A phenylalanine sits on a strand of our target, an LpqN/LpqT family lipoprotein from Gordonia, and the starting nanobody gathers side chains from CDR1 and CDR2 around its ring. Every structure and every shift in binding described here is computed, not measured.

Target: MSIALTRFIVDSSVDVNDLLDHAFVESRGLPGWIEDRADRFPVSNRTEGGTIQAGRWVGPDGRSRYLANKDVLYQRANVVYLLQTSATTASTSTTVQAGLQDIVVSAHLED

Starting nanobody: ELQLVESGGGLVQAGGSLTVSCAASGFTLSKYLTGWSRQAPGKERELVAMIRSTFITYYADTVEGRFTISRDNAKNTLYLQMNSLKPEDTAMYYCVASLSIVFDLDNPDDLYWGQGTQVTVSG

Numbering runs sequentially along each chain, with no antibody scheme. The ring is the target's Phe8, and nearby Val10, Leu19 and Leu82 extend it into a hydrophobic patch. The nanobody's CDR3 reaches across to the target's Trp57 and Leu67. Each mutant is made from the working design, meaning the best so far.

Changing Lys31 to His in CDR1 and Arg52 to His in CDR2 gives a large predicted loss. Lys31 only grazes the target, whereas Arg52 lies against Phe8 and forms salt bridges with the target's Glu26 and Asp71. A shorter, mostly neutral histidine probably cannot do the same, though the mutant has no reliable pose to confirm this.

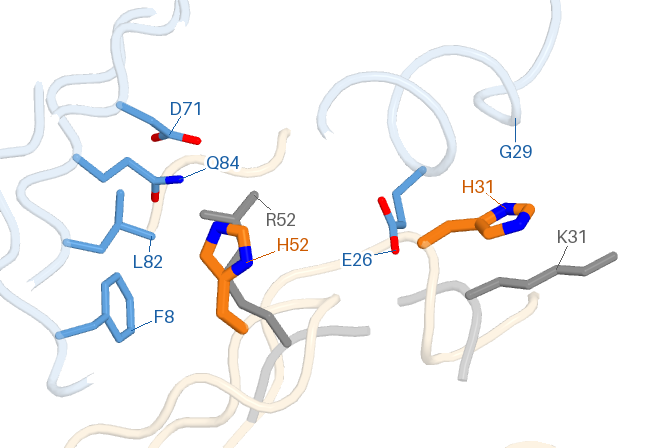
Arg52 to His and Lys31 to His, with old side chains gray, new ones orange, and target residues including Phe8, Glu26 and Asp71 blue. Each close-up shows one of several predicted models, with close polar atoms joined by dashes; only those that persist from model to model count as bonds in the text.

With Arg52 to Thr and, in CDR3, Ser100 to Thr, the mutant scores far below the working design. It cannot be placed with confidence. Threonine lacks arginine's reach and charge, but it also adds a branch where Ser100 meets the target's Trp57, so either change could be responsible.

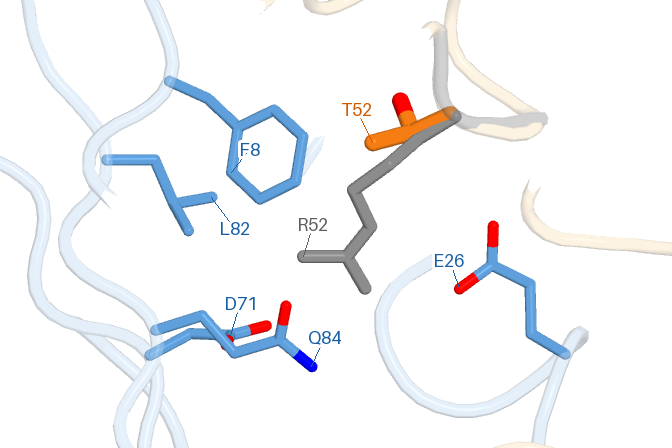
Arg52 to Thr, laid onto the earlier pose beside target Phe8, Glu26 and Asp71.

Lys31 to Ile with Ser100 to Asp is predicted to be strongly deleterious. No dependable pose emerges, even with Arg52 intact. Burying a carboxylate against the target's Trp57 may be costly, although the lost lysine could matter too.

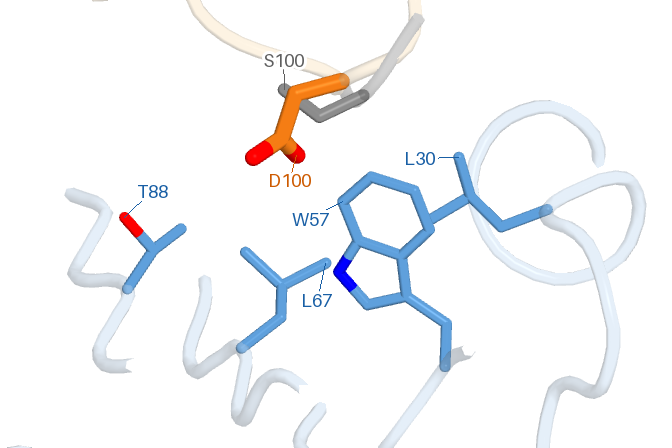
Ser100 to Asp among target Leu30, Trp57, Leu67 and Thr88.

Ile56 to Trp in CDR2 and Leu99 to Trp in CDR3 bring a predicted loss. Ile56 nestles in the hydrophobic patch, and Leu99 rests on the target's Pro60. Tryptophan may be too bulky for one spot or both, but the mutant's placement is too uncertain to tell.

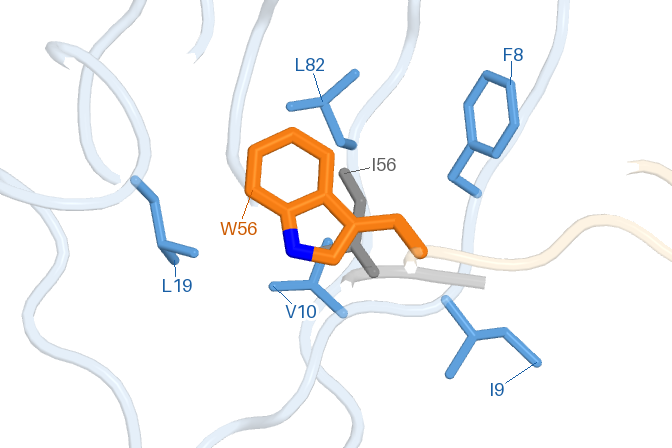
Ile56 to Trp beside target Phe8, Val10, Leu19 and Leu82.

Pairing Lys31 to Tyr with Asp110 to Met in CDR3 scores below the working design. Asp110 touches the target's Trp57 and forms a salt bridge with its Arg65, which methionine cannot do. That is a possible cost, though there is no trustworthy pose and the tyrosine's share is unknown.

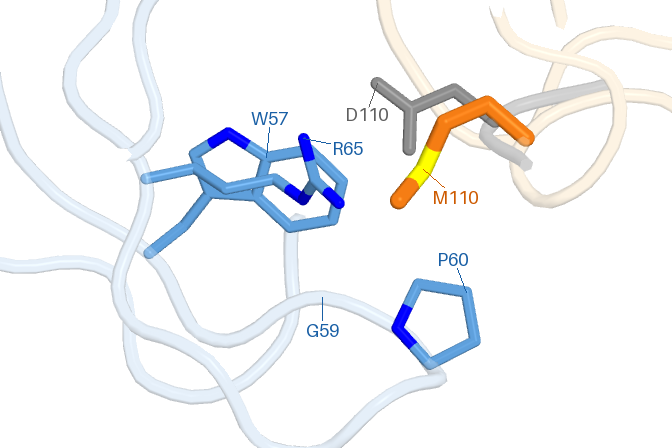
Asp110 to Met near target Trp57, Pro60 and Arg65.

Ser53 to Thr and Thr54 to Asp, neighbors in CDR2, yield a predicted gain. Ser53 hydrogen-bonds to the target's Glu26 and Thr54 touches its Leu19, yet neither replacement keeps a steady contact.

The surroundings rearrange instead. Arg52 gives up its salt bridge to Glu26, meets the target's Leu82 and hydrogen-bonds to its Gln84. The nanobody's Met50 reaches the target's Thr6, while Ile56 slips off Leu82. The benefit may therefore lie in how the loop settles. Both changes enter the working design.

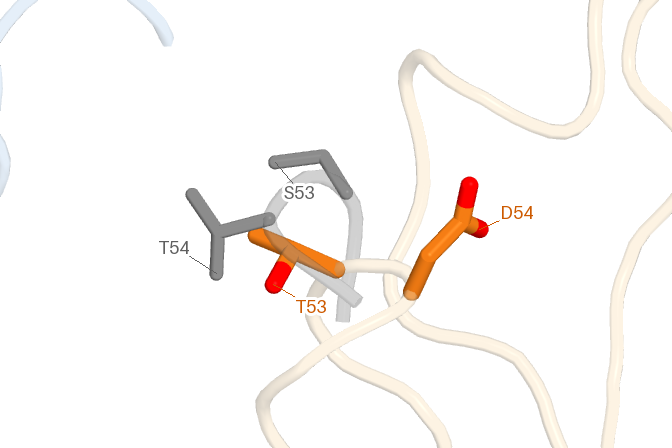
Ser53 to Thr and Thr54 to Asp, with the old binder laid onto the new pose and no target residue close enough to draw.

On its own, Arg52 to Tyr is predicted to be deleterious. The arginine's contacts with Phe8, Leu82, Asp71 and Gln84 vanish, and the tyrosine leans on the target's His22 and Glu26. The pose shifts, pulling the nanobody's Leu33 off Phe8 and breaking the backbone hydrogen bond from its Phe55 to the target's Asp11. This partly greasy, partly acidic spot seems to suit a long, flexible stem with a positive tip.

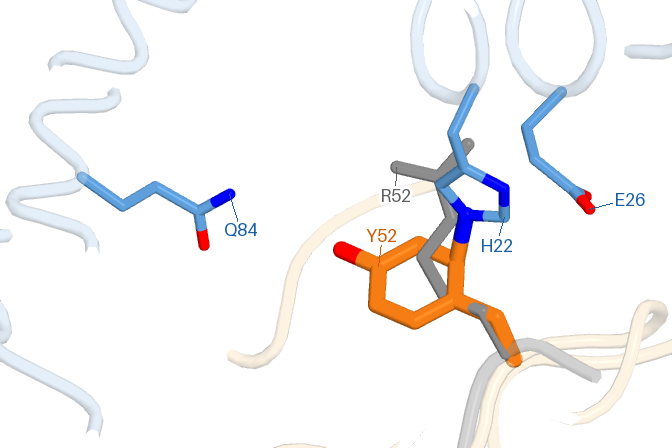
Arg52 to Tyr near target His22, Glu26 and Gln84, with the old binder laid onto the new pose.

A large predicted loss follows from Arg52 to Met with Ser100 to Gln. Methionine resembles arginine's stem but cannot pair with Asp71, and glutamine asks for more room beside Trp57. Either could hurt, and no credible pose is available to separate them.

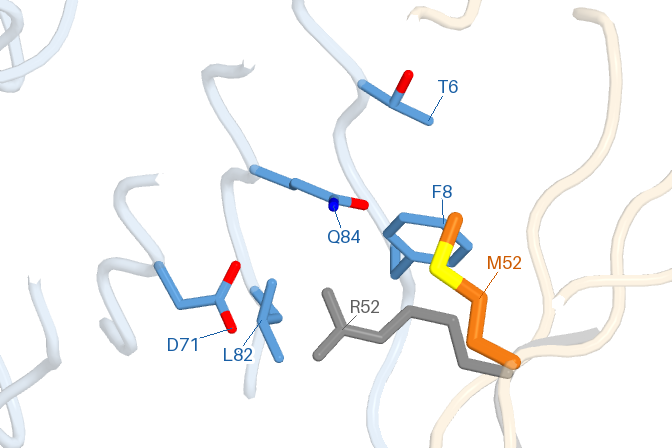
Arg52 to Met, laid onto the earlier pose among target Phe8, Asp71, Leu82 and Gln84.

Phe55 to Trp, a single change in CDR2, scores far below the working design. Besides its backbone bond to Asp11, the phenylalanine fits against that residue and the target's Val14. Tryptophan holds no stable contact, which suggests that the larger ring does not fit. Thr53 and Asp54 pick up contacts, but Arg52 loses Gln84 and Ile56 loses Leu19.

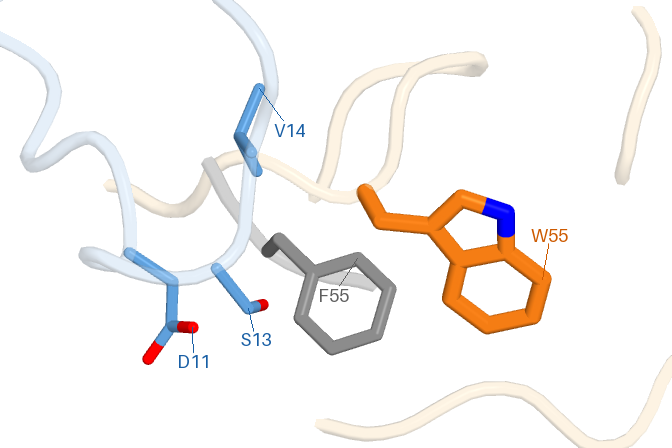
Phe55 to Trp beside target Asp11, Ser13 and Val14.

In CDR3, Ile101 to Leu with Val102 to Pro is predicted to be highly deleterious. Ile101 lies among target residues including Glu26, Leu67 and Asn69, with its backbone hydrogen-bonded to Gln84, and Val102 touches the target's Ser86. The mutant finds no convincing pose. Proline may bend this closely fitted stretch, or leucine's different branching may spoil the fit.

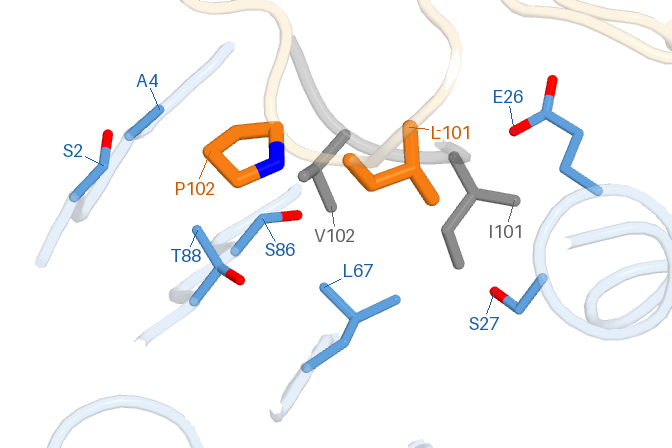
Ile101 to Leu and Val102 to Pro near target Glu26, Ser27, Leu67 and Ser86.

Ile56 to Leu with Asp110 to Asn is predicted to be neutral, and the working design stays as it is. Leucine keeps the hydrophobic patch and adds Leu82, while asparagine keeps Trp57 but loses the salt bridge to Arg65. Arg52 lets go of Asp71, Leu82 and Gln84, but Thr53 bonds to Glu26 and the nanobody's Glu64 pairs with the target's Arg7. These trades appear to cancel.

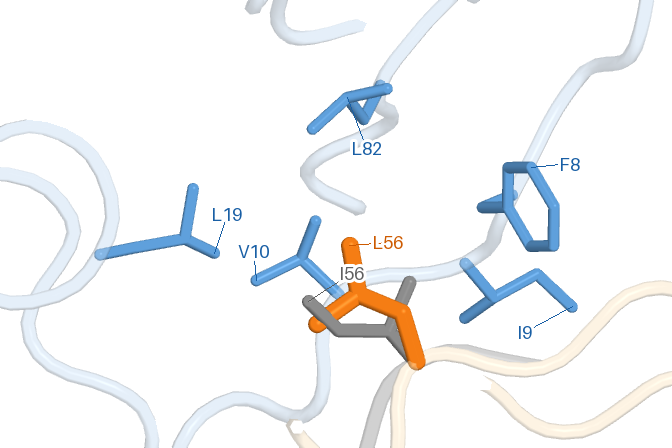
Ile56 to Leu among target Phe8, Val10, Leu19 and Leu82.

Changing Tyr58 to Gly in CDR2 and Ser100 to Leu produces a predicted loss. Tyr58 covers the target's Thr6 and Phe8, whereas glycine scarcely brushes that strand. Leu33 also leaves Phe8, and Arg52 loses Leu82 and Gln84. Since Leu100 still meets Trp57, thinner cover around Phe8 is a plausible cause, though it is not tested alone.

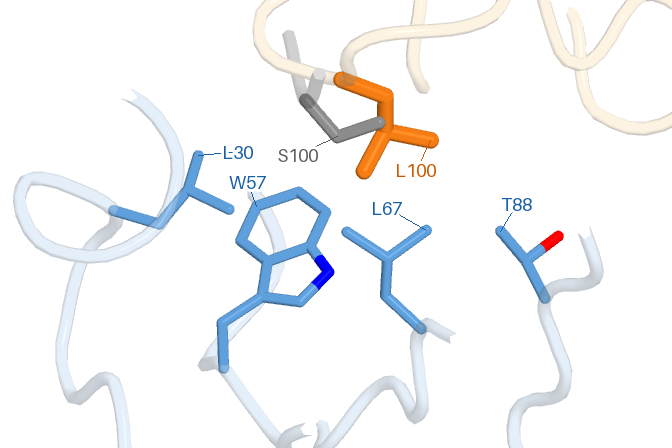
Ser100 to Leu beside target Leu30, Trp57, Leu67 and Thr88.

The CDR3 mutant carrying Ile101 to Pro and Asp104 to Pro scores far below the working design. Pro101 touches the target's Glu26 and Leu30 but loses Leu67, Asn69 and the backbone bond to Gln84. Pro104 trades a hydrogen bond to the target's Ser2 for contact with its Ala4. The pose shifts, and Phe55 loses its backbone bond too. Proline's rigid ring and missing backbone NH probably suit this loop poorly.

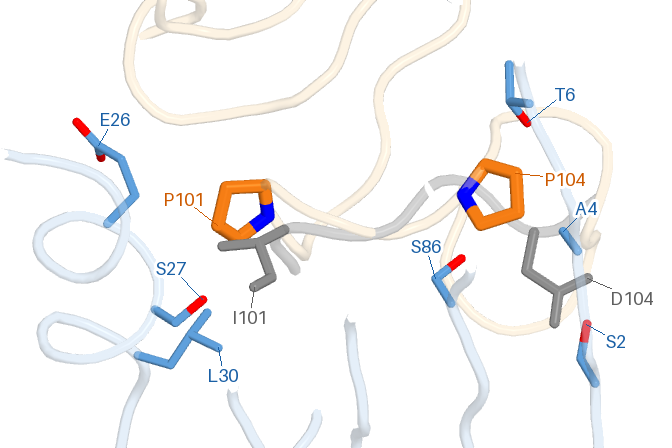
Ile101 to Pro and Asp104 to Pro near target Ser2, Ala4, Glu26 and Leu30.

Ile56 to Tyr, together with Phe103 to Met in CDR3, is predicted to be beneficial. Tyrosine spans Phe8, Val10, Leu19 and now Leu82, while position 103 only skims Ala4 before and after. Among other adjustments, Arg52 regains its salt bridge to Glu26 and Phe55 reaches Leu19.

The new ring may fill the patch better. However, leucine also reaches Leu82 in a mutant with no net gain, and the methionine could contribute. Both changes are carried forward.

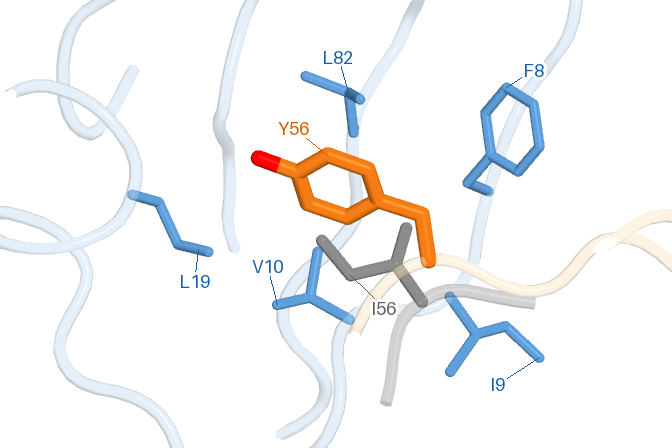
Ile56 to Tyr among target Phe8, Val10, Leu19 and Leu82.

Ser98 to Gly in CDR3 scores above the working design and is kept. Neither residue has a lasting contact with the target, so direct contacts do not explain the result. Next door, Leu99 moves from Pro60 to Arg65, and the nanobody's framework Leu2 takes up Pro60, while Tyr58 loses Thr6 and Asp104 loses its bond to Ser2. Glycine's backbone freedom may let the loop sit more comfortably.

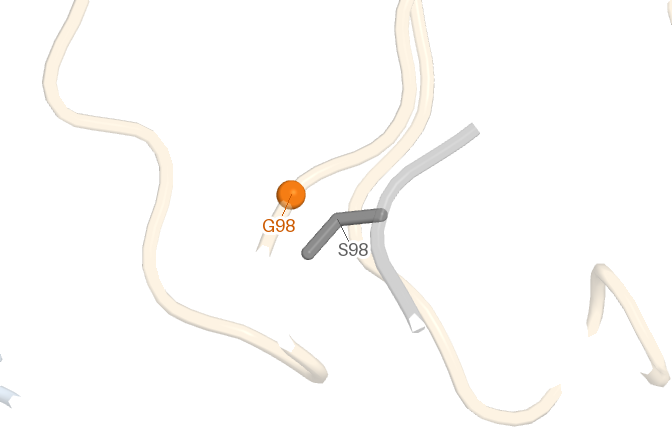
Ser98 to Gly, with no target residue close enough to draw.

Reverting Tyr56 to Ile while changing Ile101 to Pro gives a large predicted loss. Position 56 gives up Leu82, and Arg52 parts from Glu26. Pro101 touches the target's Ser27, Leu30 and Leu67 but again lacks the backbone bond to Gln84. That repetition casts suspicion on the proline, although it never appears alone.

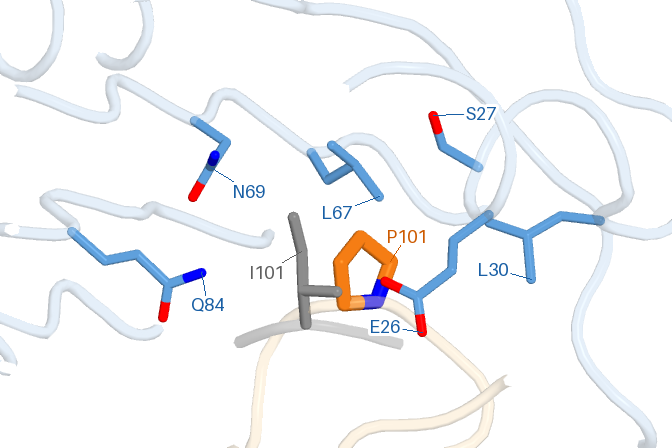
Ile101 to Pro among target Ser27, Leu30, Leu67 and Gln84.

The best design overall combines Ser53 to Thr, Thr54 to Asp, Ile56 to Tyr, Ser98 to Gly and Phe103 to Met. It scores far above the start, and its interface is predicted with confidence.

Final nanobody: ELQLVESGGGLVQAGGSLTVSCAASGFTLSKYLTGWSRQAPGKERELVAMIRTDFYTYYADTVEGRFTISRDNAKNTLYLQMNSLKPEDTAMYYCVAGLSIVMDLDNPDDLYWGQGTQVTVSG

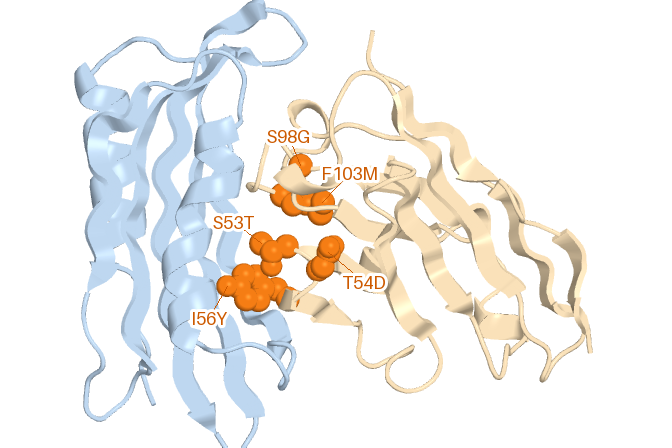
The final complex, with the target pale blue, the binder pale orange and the side chains that differ from the start as orange spheres.

The predictions favor a binder that surrounds the target's Phe8, here with Leu33, Met50, Arg52, Tyr56 and Tyr58. Arginine is preferred at 52, where it offers both packing and polar contacts, and every mutant replacing it scores lower. Position 56 suits a side chain that covers the hydrophobic patch, with tyrosine in the best design. Phenylalanine is strongly favored over tryptophan at 55, where it and the binder's Thr57 make backbone hydrogen bonds to the target's Asp11 and Ile9.

In CDR3, the favored pattern is glycine at 98, a small serine at 100 against the target's Trp57, and isoleucine at 101 with its backbone bonded to the target's Gln84. With the caution that paired changes deserve, the predictions argue against prolines at 101, 102 and 104, larger residues at 100, tryptophans at 56 and 99, and removing the ring at 58. Positions with little direct contact also deserve attention, since a change there may improve how the main contact residues sit.